# Side-chain replacements in a nanobody against a Streptomyces albus ester cyclase

The target is an ester cyclase from Streptomyces albus, and the sequence used here may represent a single domain of the protein.

Target sequence: MNDRRFSDLDESVQDELTYNDKVLTRQEYADMIAADIKAVPDLRFDAHLLLTDDDIVACRLWFDCTPTGTLFGQTPTGRRISFGEHVFYRFRAGRIAQVWSLIDRDAVATQLTG

The binder is a nanobody (VHH) of 118 residues, numbered sequentially along the chain rather than by an antibody scheme.

Starting design: QVQLVEYGGGSVQAGGYLRLSCVASGSLDNVLLMGWYRQAPGKERELVASINNDGITKYADSVKGRFTISRDNAKNTVYLQMNSLKPEDTAVYYCAALKFGYFLRYYWGQGTQVTVSS

The predicted pose of the binder on its target:
């Protein structure tokens, strides 16, 4: 079972941030991630590629899970899936200020419906 | 959970040297980069030096040629050798670790004071 504690959130995320060009509060960002974790209790994160420049970190992330709840609009089927995410983080004073996230939603949909 | 403890801060005259160390413990999987930041009174915390898992280093322009970051993976320790110190290097120096868990986040040490007098 995943431990969903976010006790150090104010040390890690700005009061407000942008996520894909939309303004979120720190709590809205945490709630979004918590909902994803709840849908996929066996979720594992793996960074396949990491690049850094000043305040920016760019990652290719690889995920592997068996969803038990709705994930990215897709109903769980009991199937194990894997998919990628390309994400850019911009930090300000060591806390997340911006996130641009692109998740391979087609791979998720195909693996859950096929 | 990453725990970071800094050592080696203190007072030194301009032109002197200090060596900082940062010992990391706890869950160190997916730590992608470690480094040193500093914060002088009334200023924002700024990057001093970083080192990633491939050993690639980055330095602030203000410290290039004077400071060297290195690490010892067997001891989970990162070092900052500070040479030719100037009064403007006076700050609290923080060790930082960038770790990917459910999201990317920095972990910080408590900081160590470096004071450089004329």
């Amino acid at each position: 079972m995943n431990d969903r504690r976010f006790s150090d959130l104010d040390e890690s995320v700005q009061d407000e941030l942008t996520y894909n060009d939309k303004v979120l509060t720190r709590q809205e960002y945490a709630d979004m991630i918590a909902a994803d974790i709840k849908a996929v209790p066996d979720l594992r994160f793996d960074a396949h590629l990491l690049l850094t420049d000043d305040d920016i970190v760019a990652c290719r992330l690889w995920f592997d899970c068996t969803p038990t709840g709705t994930l990215f609009g897709q109903t769980p089927t009991g199937r194990r899936i894997s998919f990628g995410e390309h994400v850019f983080y911009r930090f300000r004073a060591g806390r997340i200020a911006q996130v641009w996230s692109l998740i391979d939603r087609d791979a998720v949909a195909t693996q859950l419906t096929g | 959970q990453v725990q970071l403890v800094e050592y080696g801060g203190g007072s030194v005259q301009a032109g002197g040297y200090l060596r900082l160390s940062c010992v990391a413990s706890g869950s160190l999987d997916n730590v992608l980069l470690m480094g040193w930041y500093r914060q002088a009174p009334g200023k924002e915390r700024e990057l001093v030096a970083s080192i990633n898992n491939d050993g690639i280093t980055k330095y602030a322009d203000s410290v290039k040629g004077r400071f060297t970051i290195s690490r010892d993976n067997a001891k989970n320790t990162v070092y900052l050798q500070m040479n030719s110190l100037k009064p403007e290097d006076t700050a609290v120096y923080y060790c930082a670790a960038l770790k990917f868990g459910y999201f990317l986040r920095y972990y910080w040490g408590q900081g160590t004071q470096v004071t450089v007098s004329s």

The site spans strands, helices and loops of the target. Its strands supply hydrophobic side chains, including Phe45, Leu50, Val57, Leu61 and Phe91, and its helices add Leu9, Ile33 and Ile37. Polar residues such as Asp8, Ser12 and Asp53 complete the surface. The starting nanobody engages it mostly through CDR3.

All structures and outcomes here are computed rather than measured, with each change in binding reflecting how a structure prediction rates that variant's interface. Every variant is built on the running best, initially the starting design, and compared with it. Replacements are always in the binder.

## CDR3 against the target's strands and helices

Variant 1 carries L98M, and predicted binding is essentially unchanged. The binder's Leu98 rests against target Val57, and the longer, more flexible methionine keeps that contact while also reaching Leu50. Some contacts form elsewhere, but binder Tyr106 and Trp108 both leave target Gly94, so gains and losses may cancel. Leu98 stays.

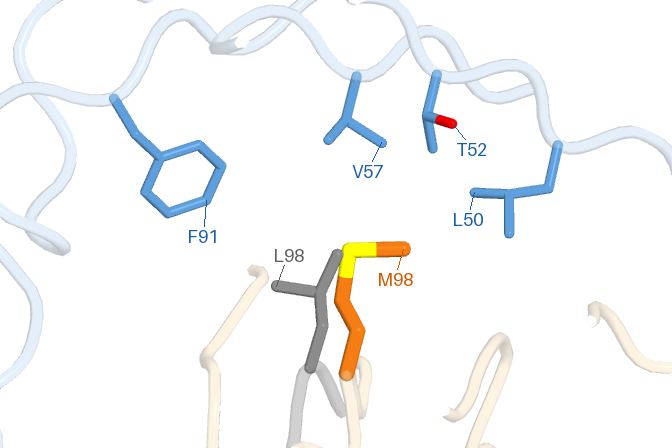
L98M beside target Leu50, Thr52, Val57 and Phe91, with the old side chain in gray, the new one in orange and target residues in blue. Only one of the repeated predictions is pictured each time, with dashes for its possible hydrogen bonds; the description keeps to bonds found in a majority of the models.

In variant 2, F100W is predicted to be harmless but brings no advantage. The binder's Phe100 lies against target Phe45 and Leu61, and the larger indole extends to Tyr89 as well. This patch seems to have room for a bigger ring without rewarding it, and the replacement is not kept.

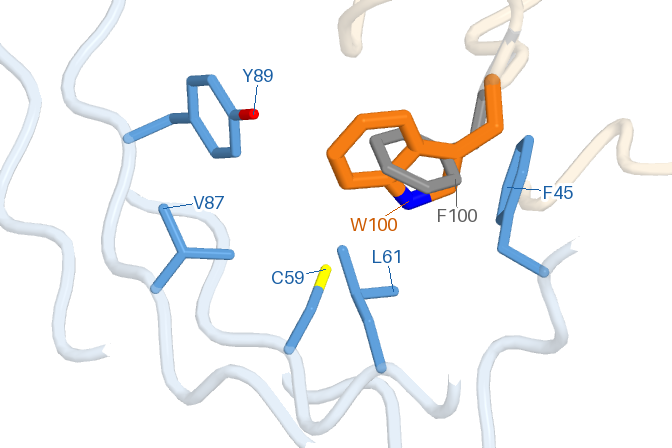
F100W with target Phe45, Cys59, Leu61, Val87 and Tyr89.

Variant 3 combines G101L, R105L and Y106D, and predicted binding is far weaker. Beforehand, binder Gly101 only grazes target Phe45, Arg105 forms a salt bridge with target Asp8 and a hydrogen bond to Ser12, and Tyr106 covers target Phe91 and Gly94. The variant cannot be placed reliably on the target, so its contacts are unknown. Losing the arginine's polar partners and putting a carboxylate beside a phenyl ring are both plausible costs, but no single replacement can be blamed. All three are dropped.

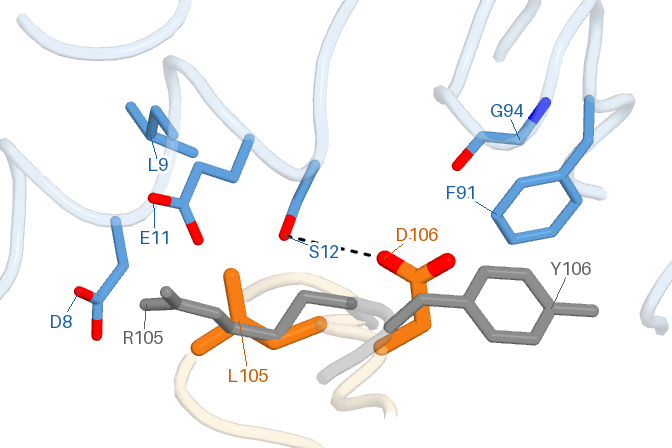
Y106D and R105L with target Asp8, Ser12, Phe91 and Gly94.

F103H, in variant 4, leaves expected affinity about where it was. Histidine touches target Leu9 and Ile33 just as phenylalanine does, suggesting that a smaller, more polar ring can serve against these helices. Elsewhere, binder Lys58 loses its hydrogen bond to the backbone of target Thr52. The running best keeps Phe103.

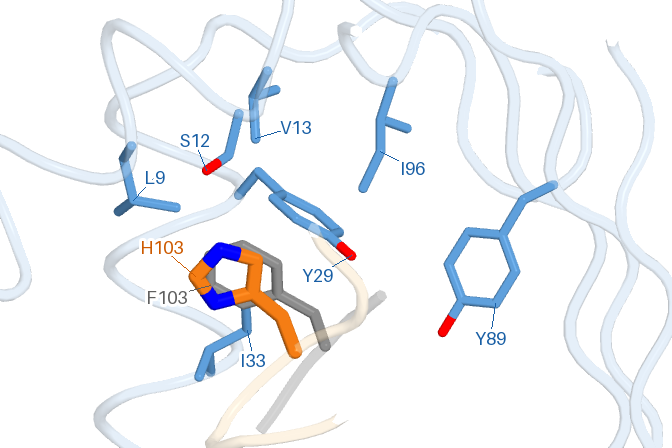
F103H among target Leu9, Tyr29, Ile33 and Ile96.

Variant 5 introduces Y106L, which is predicted neither to strengthen nor to weaken binding. Leucine retains the tyrosine's contact with target Phe91, gives up Gly94 and hydrogen-bonds through its backbone to Ser12. The nanobody shifts, bringing its framework against target Ala93 and Gly94 while its Lys58 and Arg105 lose hydrogen bonds. The exchange appears even, and the starting design remains the running best.

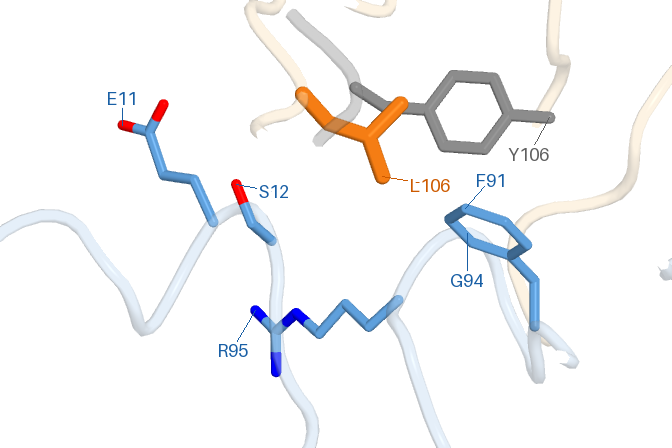
Y106L near target Glu11, Ser12, Phe91 and Gly94.

## The acidic turn and the surface around target Val57 and Phe91

Variant 6 pairs K58N in CDR2 with Y106H in CDR3, and together they are predicted to strengthen binding. Binder Lys58 has a salt bridge to target Asp53 and a hydrogen bond to the Thr52 backbone. The shorter, neutral asparagine instead lies against Asp53 and bonds to the backbone of Asp54. Binder His106 preserves the contacts with target Phe91 and Gly94 and adds a hydrogen bond to the Gly94 backbone, while Arg105 loses its bond to target Ser12. Either new backbone bond could contribute. This variant becomes the running best.

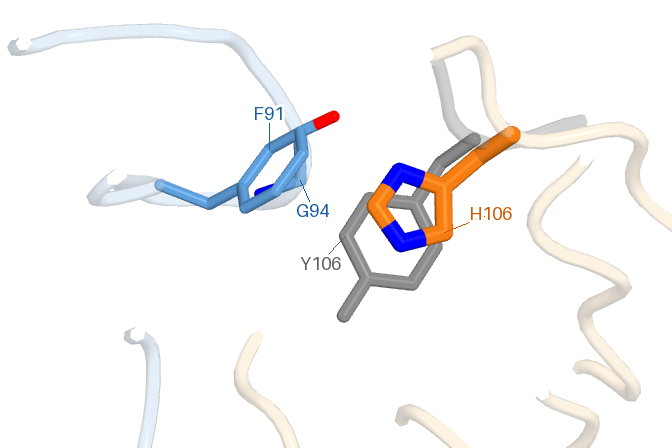
Y106H with target Phe91 and Gly94.

With L98W in variant 7, predicted binding is weaker. In the running best, binder Leu98 touches both target Val57 and Phe91, whereas tryptophan touches only Phe91. New hydrogen bonds to target Glu11 and Ser12 do not make up the difference. Since methionine is tolerated here, the rigid bulk of the indole is a likely problem, and Leu98 is retained.

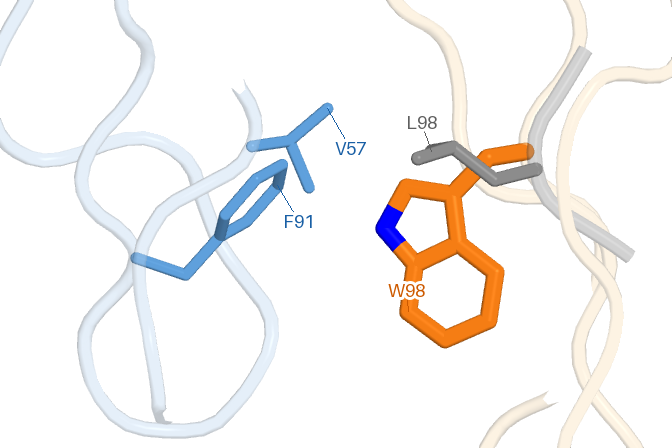
L98W with target Val57 and Phe91.

Variant 8 restores tyrosine through H106Y, with no appreciable change in predicted binding. Both rings cover target Phe91 and Gly94. The bond to the Gly94 backbone disappears, and binder Arg105 regains its bond to target Ser12. Because this variant differs from the start only by K58N, the asparagine probably accounts for most of the gain in variant 6. The running best still carries His106.

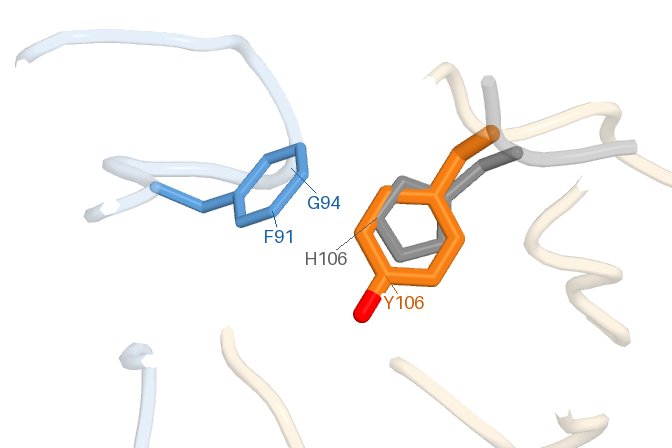
H106Y beside target Phe91 and Gly94.

## CDR1 and CDR2 along the target's strands

L33W, the CDR1 replacement in variant 9, is expected to reduce affinity. Binder Leu33 sits against target Thr52, but tryptophan makes only glancing contact with Thr52 and Val57. The larger side chain may be unable to settle where leucine fits, and it is not carried forward.

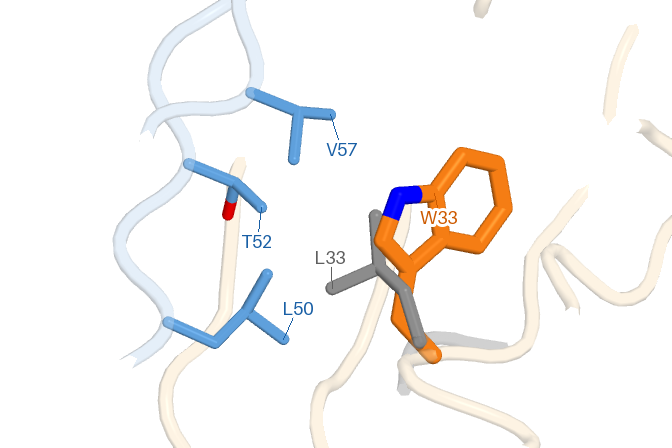
L33W near target Leu50, Thr52 and Val57.

Variant 10 makes L32F and N58I, a pair predicted to destabilize the complex. Binder Leu32 contacts target Ala47 and Leu50, while phenylalanine meets Leu50, Thr52 and Val57. Isoleucine stays beside target Asp53 and Asp54 but has no polar side chain to bond with the backbone. The nanobody also moves, and its Leu98 loses target Val57. Crowding by the new ring or a hydrocarbon beside two aspartates could each be costly, and neither replacement is kept.

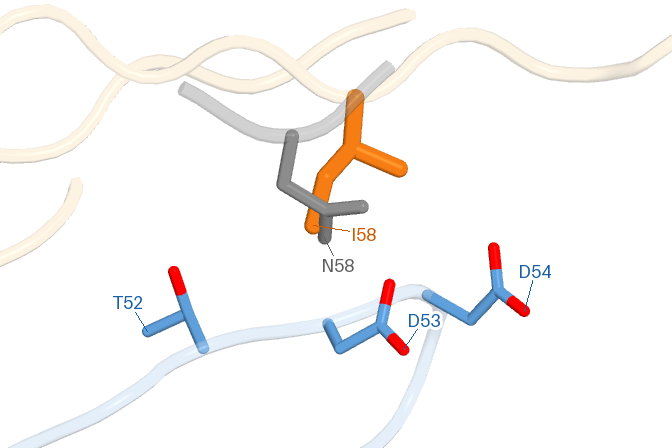
N58I with target Thr52, Asp53 and Asp54.

In variant 11, N30Y is predicted to be neutral. Binder Asn30, in CDR1, already touches target Phe45, and tyrosine adds a hydrogen bond to that residue's backbone. Such a bond may do little more than replace one to water. Asn30 stays in the running best.

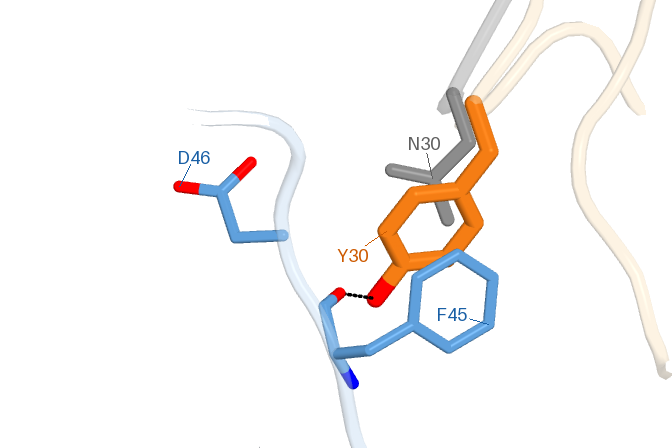
N30Y beside target Phe45 and Asp46.

## CDR3 at the aromatic patch around target Phe45

Variant 12 carries F100Y, which is expected to enhance affinity. Tyrosine keeps the phenylalanine's contacts with target Phe45 and Leu61 and adds Phe63. Nearby, binder Tyr102 gains contact with target Asp36 and a hydrogen bond to the Val40 backbone. The added hydroxyl has no identified hydrogen-bond partner, and tryptophan brings no gain at this position, so better seating of the loop seems likelier than a benefit from size alone. Tyr100 joins the running best.

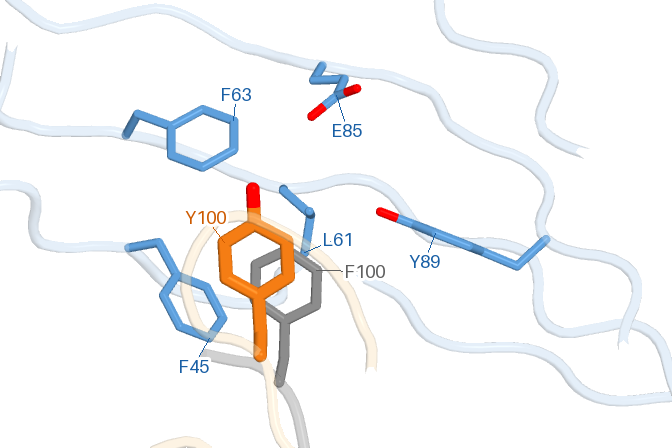
F100Y with target Phe45, Leu61, Phe63, Glu85 and Tyr89.

Variant 13 combines K99R with the reversal Y100F and is predicted to weaken binding. Neither lysine nor arginine at binder position 99 holds a lasting contact with the target. Phe100 this time retains target Phe45, Leu61 and Phe63, so reaching Phe63 is unlikely to be the whole advantage of tyrosine. Binder Tyr102 does lose target Asp36, which fits an effect on loop seating, although K99R may also contribute. The running best is unchanged.

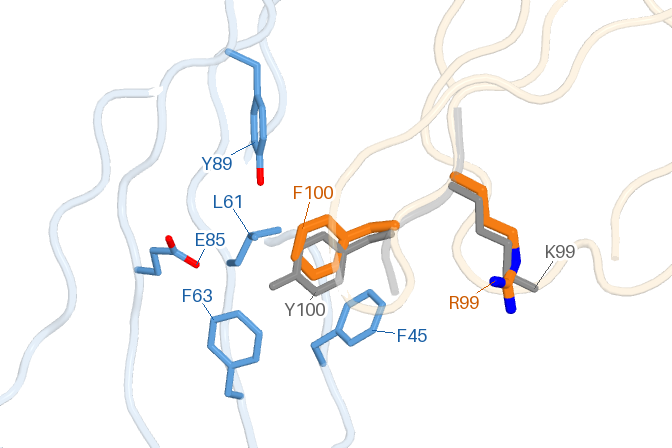
Y100F and K99R with target Phe45, Leu61 and Phe63.

## CDR3 and CDR2 from the target's N-terminal region to Thr52

Variant 14 brings together I56S, G101D and H106Y, and predicted binding is stronger. Binder position 56, in CDR2, has no persistent target contact before or after. Gly101 has none either, but aspartate there forms a salt bridge with target Arg5. Binder Tyr106 covers target Phe91 and Gly94, trading the histidine's bond to Gly94 for one from its own backbone to Ser12.

Binder Arg45 and Asn52 also gain hydrogen bonds to the backbones of target Ala93 and Leu50, respectively. The new charge pair is an attractive explanation, especially as H106Y alone is neutral in variant 8, but no variant isolates it. All three replacements enter the running best.

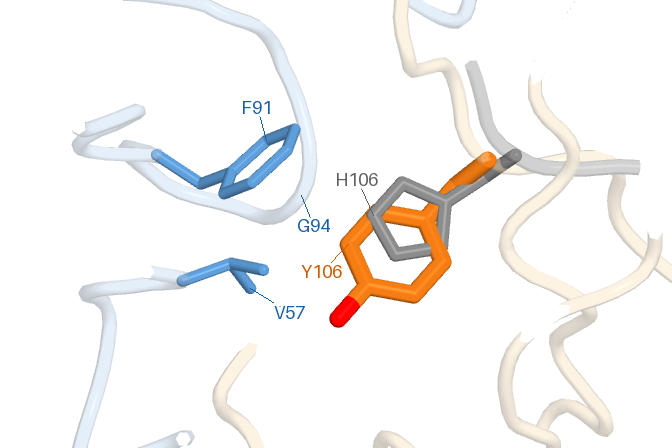
H106Y with target Val57, Phe91 and Gly94.

R105N, in variant 15, is predicted to be harmless. Binder Arg105 hydrogen-bonds to target Ser12 and to the backbones of Arg5, Ser7 and Asp8, whereas asparagine keeps only the Ser12 bond. The contacts do not explain why losing this network costs so little. With no gain predicted, Arg105 stays.

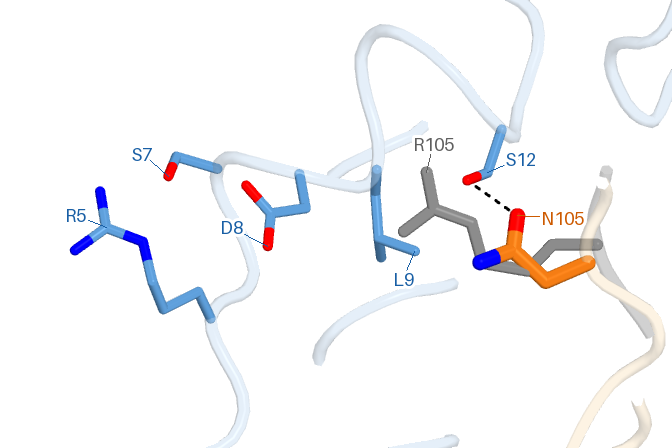
R105N near target Arg5, Ser7, Asp8 and Ser12.

Variant 16 carries L98P, D101L and Y102W, which together are predicted to destabilize the complex severely. Proline touches target Leu50 in place of Val57 and Phe91. Binder Leu101 cannot form the salt bridge to target Arg5 and only brushes Phe45. Trp102 still lies along the target's helix at Asp36 and Ile37, but loses the tyrosine's contact with Arg5 and its bond to the Val40 backbone.

The nanobody shifts and loses framework interactions with target Ala93 and Gly94. Proline may distort the base of CDR3 while the other replacements remove polar anchors, though their shares cannot be separated. None is kept.

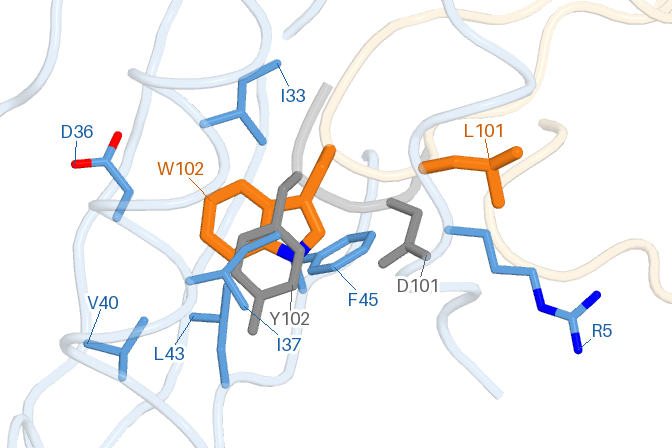
Y102W and D101L with target Arg5, Asp36, Ile37, Val40 and Phe45.

Variant 17 makes S50V in CDR2, and expected affinity is about the same. Serine and valine alike only skim target Thr52, which may be why polarity matters little here. Binder Asn58 gains a bond to the Thr52 backbone as binder Asn52 loses its hold on target Leu50. The replacement is not adopted.

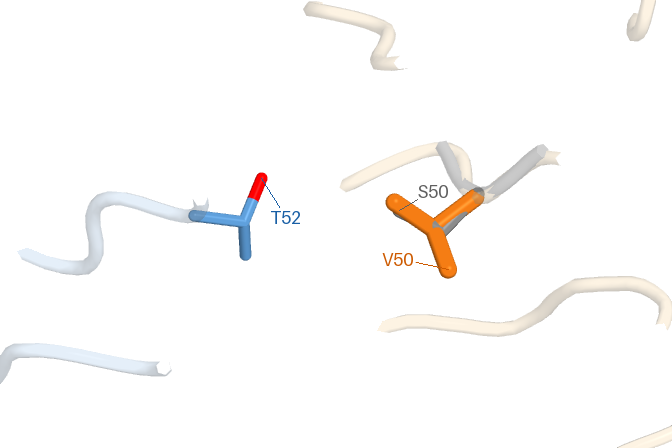
S50V beside target Thr52.

## The whole interface

The best design overall is variant 14, whose predicted binding is far stronger than that of the starting design and whose interface is modelled with confidence. It carries I56S, K58N, F100Y and G101D, with position 106 back at its original tyrosine.

Final design: QVQLVEYGGGSVQAGGYLRLSCVASGSLDNVLLMGWYRQAPGKERELVASINNDGSTNYADSVKGRFTISRDNAKNTVYLQMNSLKPEDTAVYYCAALKYDYFLRYYWGQGTQVTVSS

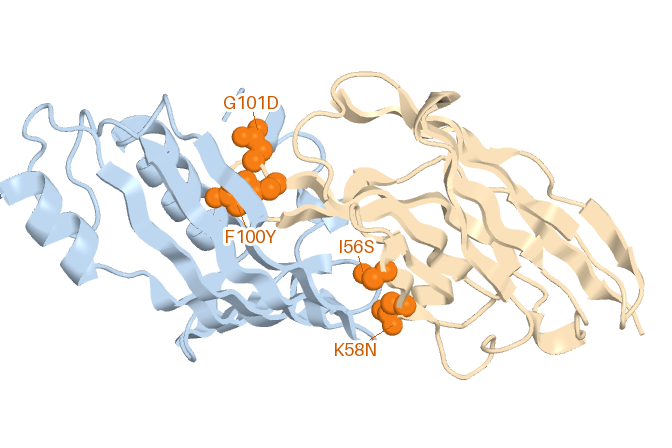
The whole final complex, with the target in pale blue, the binder in pale orange and side chains that differ from the start as orange spheres.

The predictions favor a binder whose CDR3 spreads hydrophobic and aromatic side chains across the site. Position 98 suits leucine or methionine against target Val57, and position 100 does best with tyrosine against target Phe45, Leu61 and Phe63. Binder Tyr102 and Phe103 cover the helices, Leu104 meets target Tyr89, and Tyr106 covers target Phe91. There is some latitude, since histidine is tolerated at 103, and histidine or leucine at 106.

Around this core, the predictions favor well-placed polar groups. These include asparagine at binder position 58, bonded to the backbone of target Asp54, and probably aspartate at 101, opposite target Arg5. Position 105 accepts arginine or asparagine, both of which can bond to target Ser12.

The clearest thing to avoid is tryptophan at binder position 33 or 98, each predicted to be harmful alone. Proline at 98, aspartate at 106, larger rings at 32 and 102, and aliphatic side chains at 58, 101 and 105 are suspect, though they appear only in combinations. Extra contacts alone often leave predicted binding unchanged, so the modelled preference is for side chains that match the local shape and polarity while leaving their neighbours seated.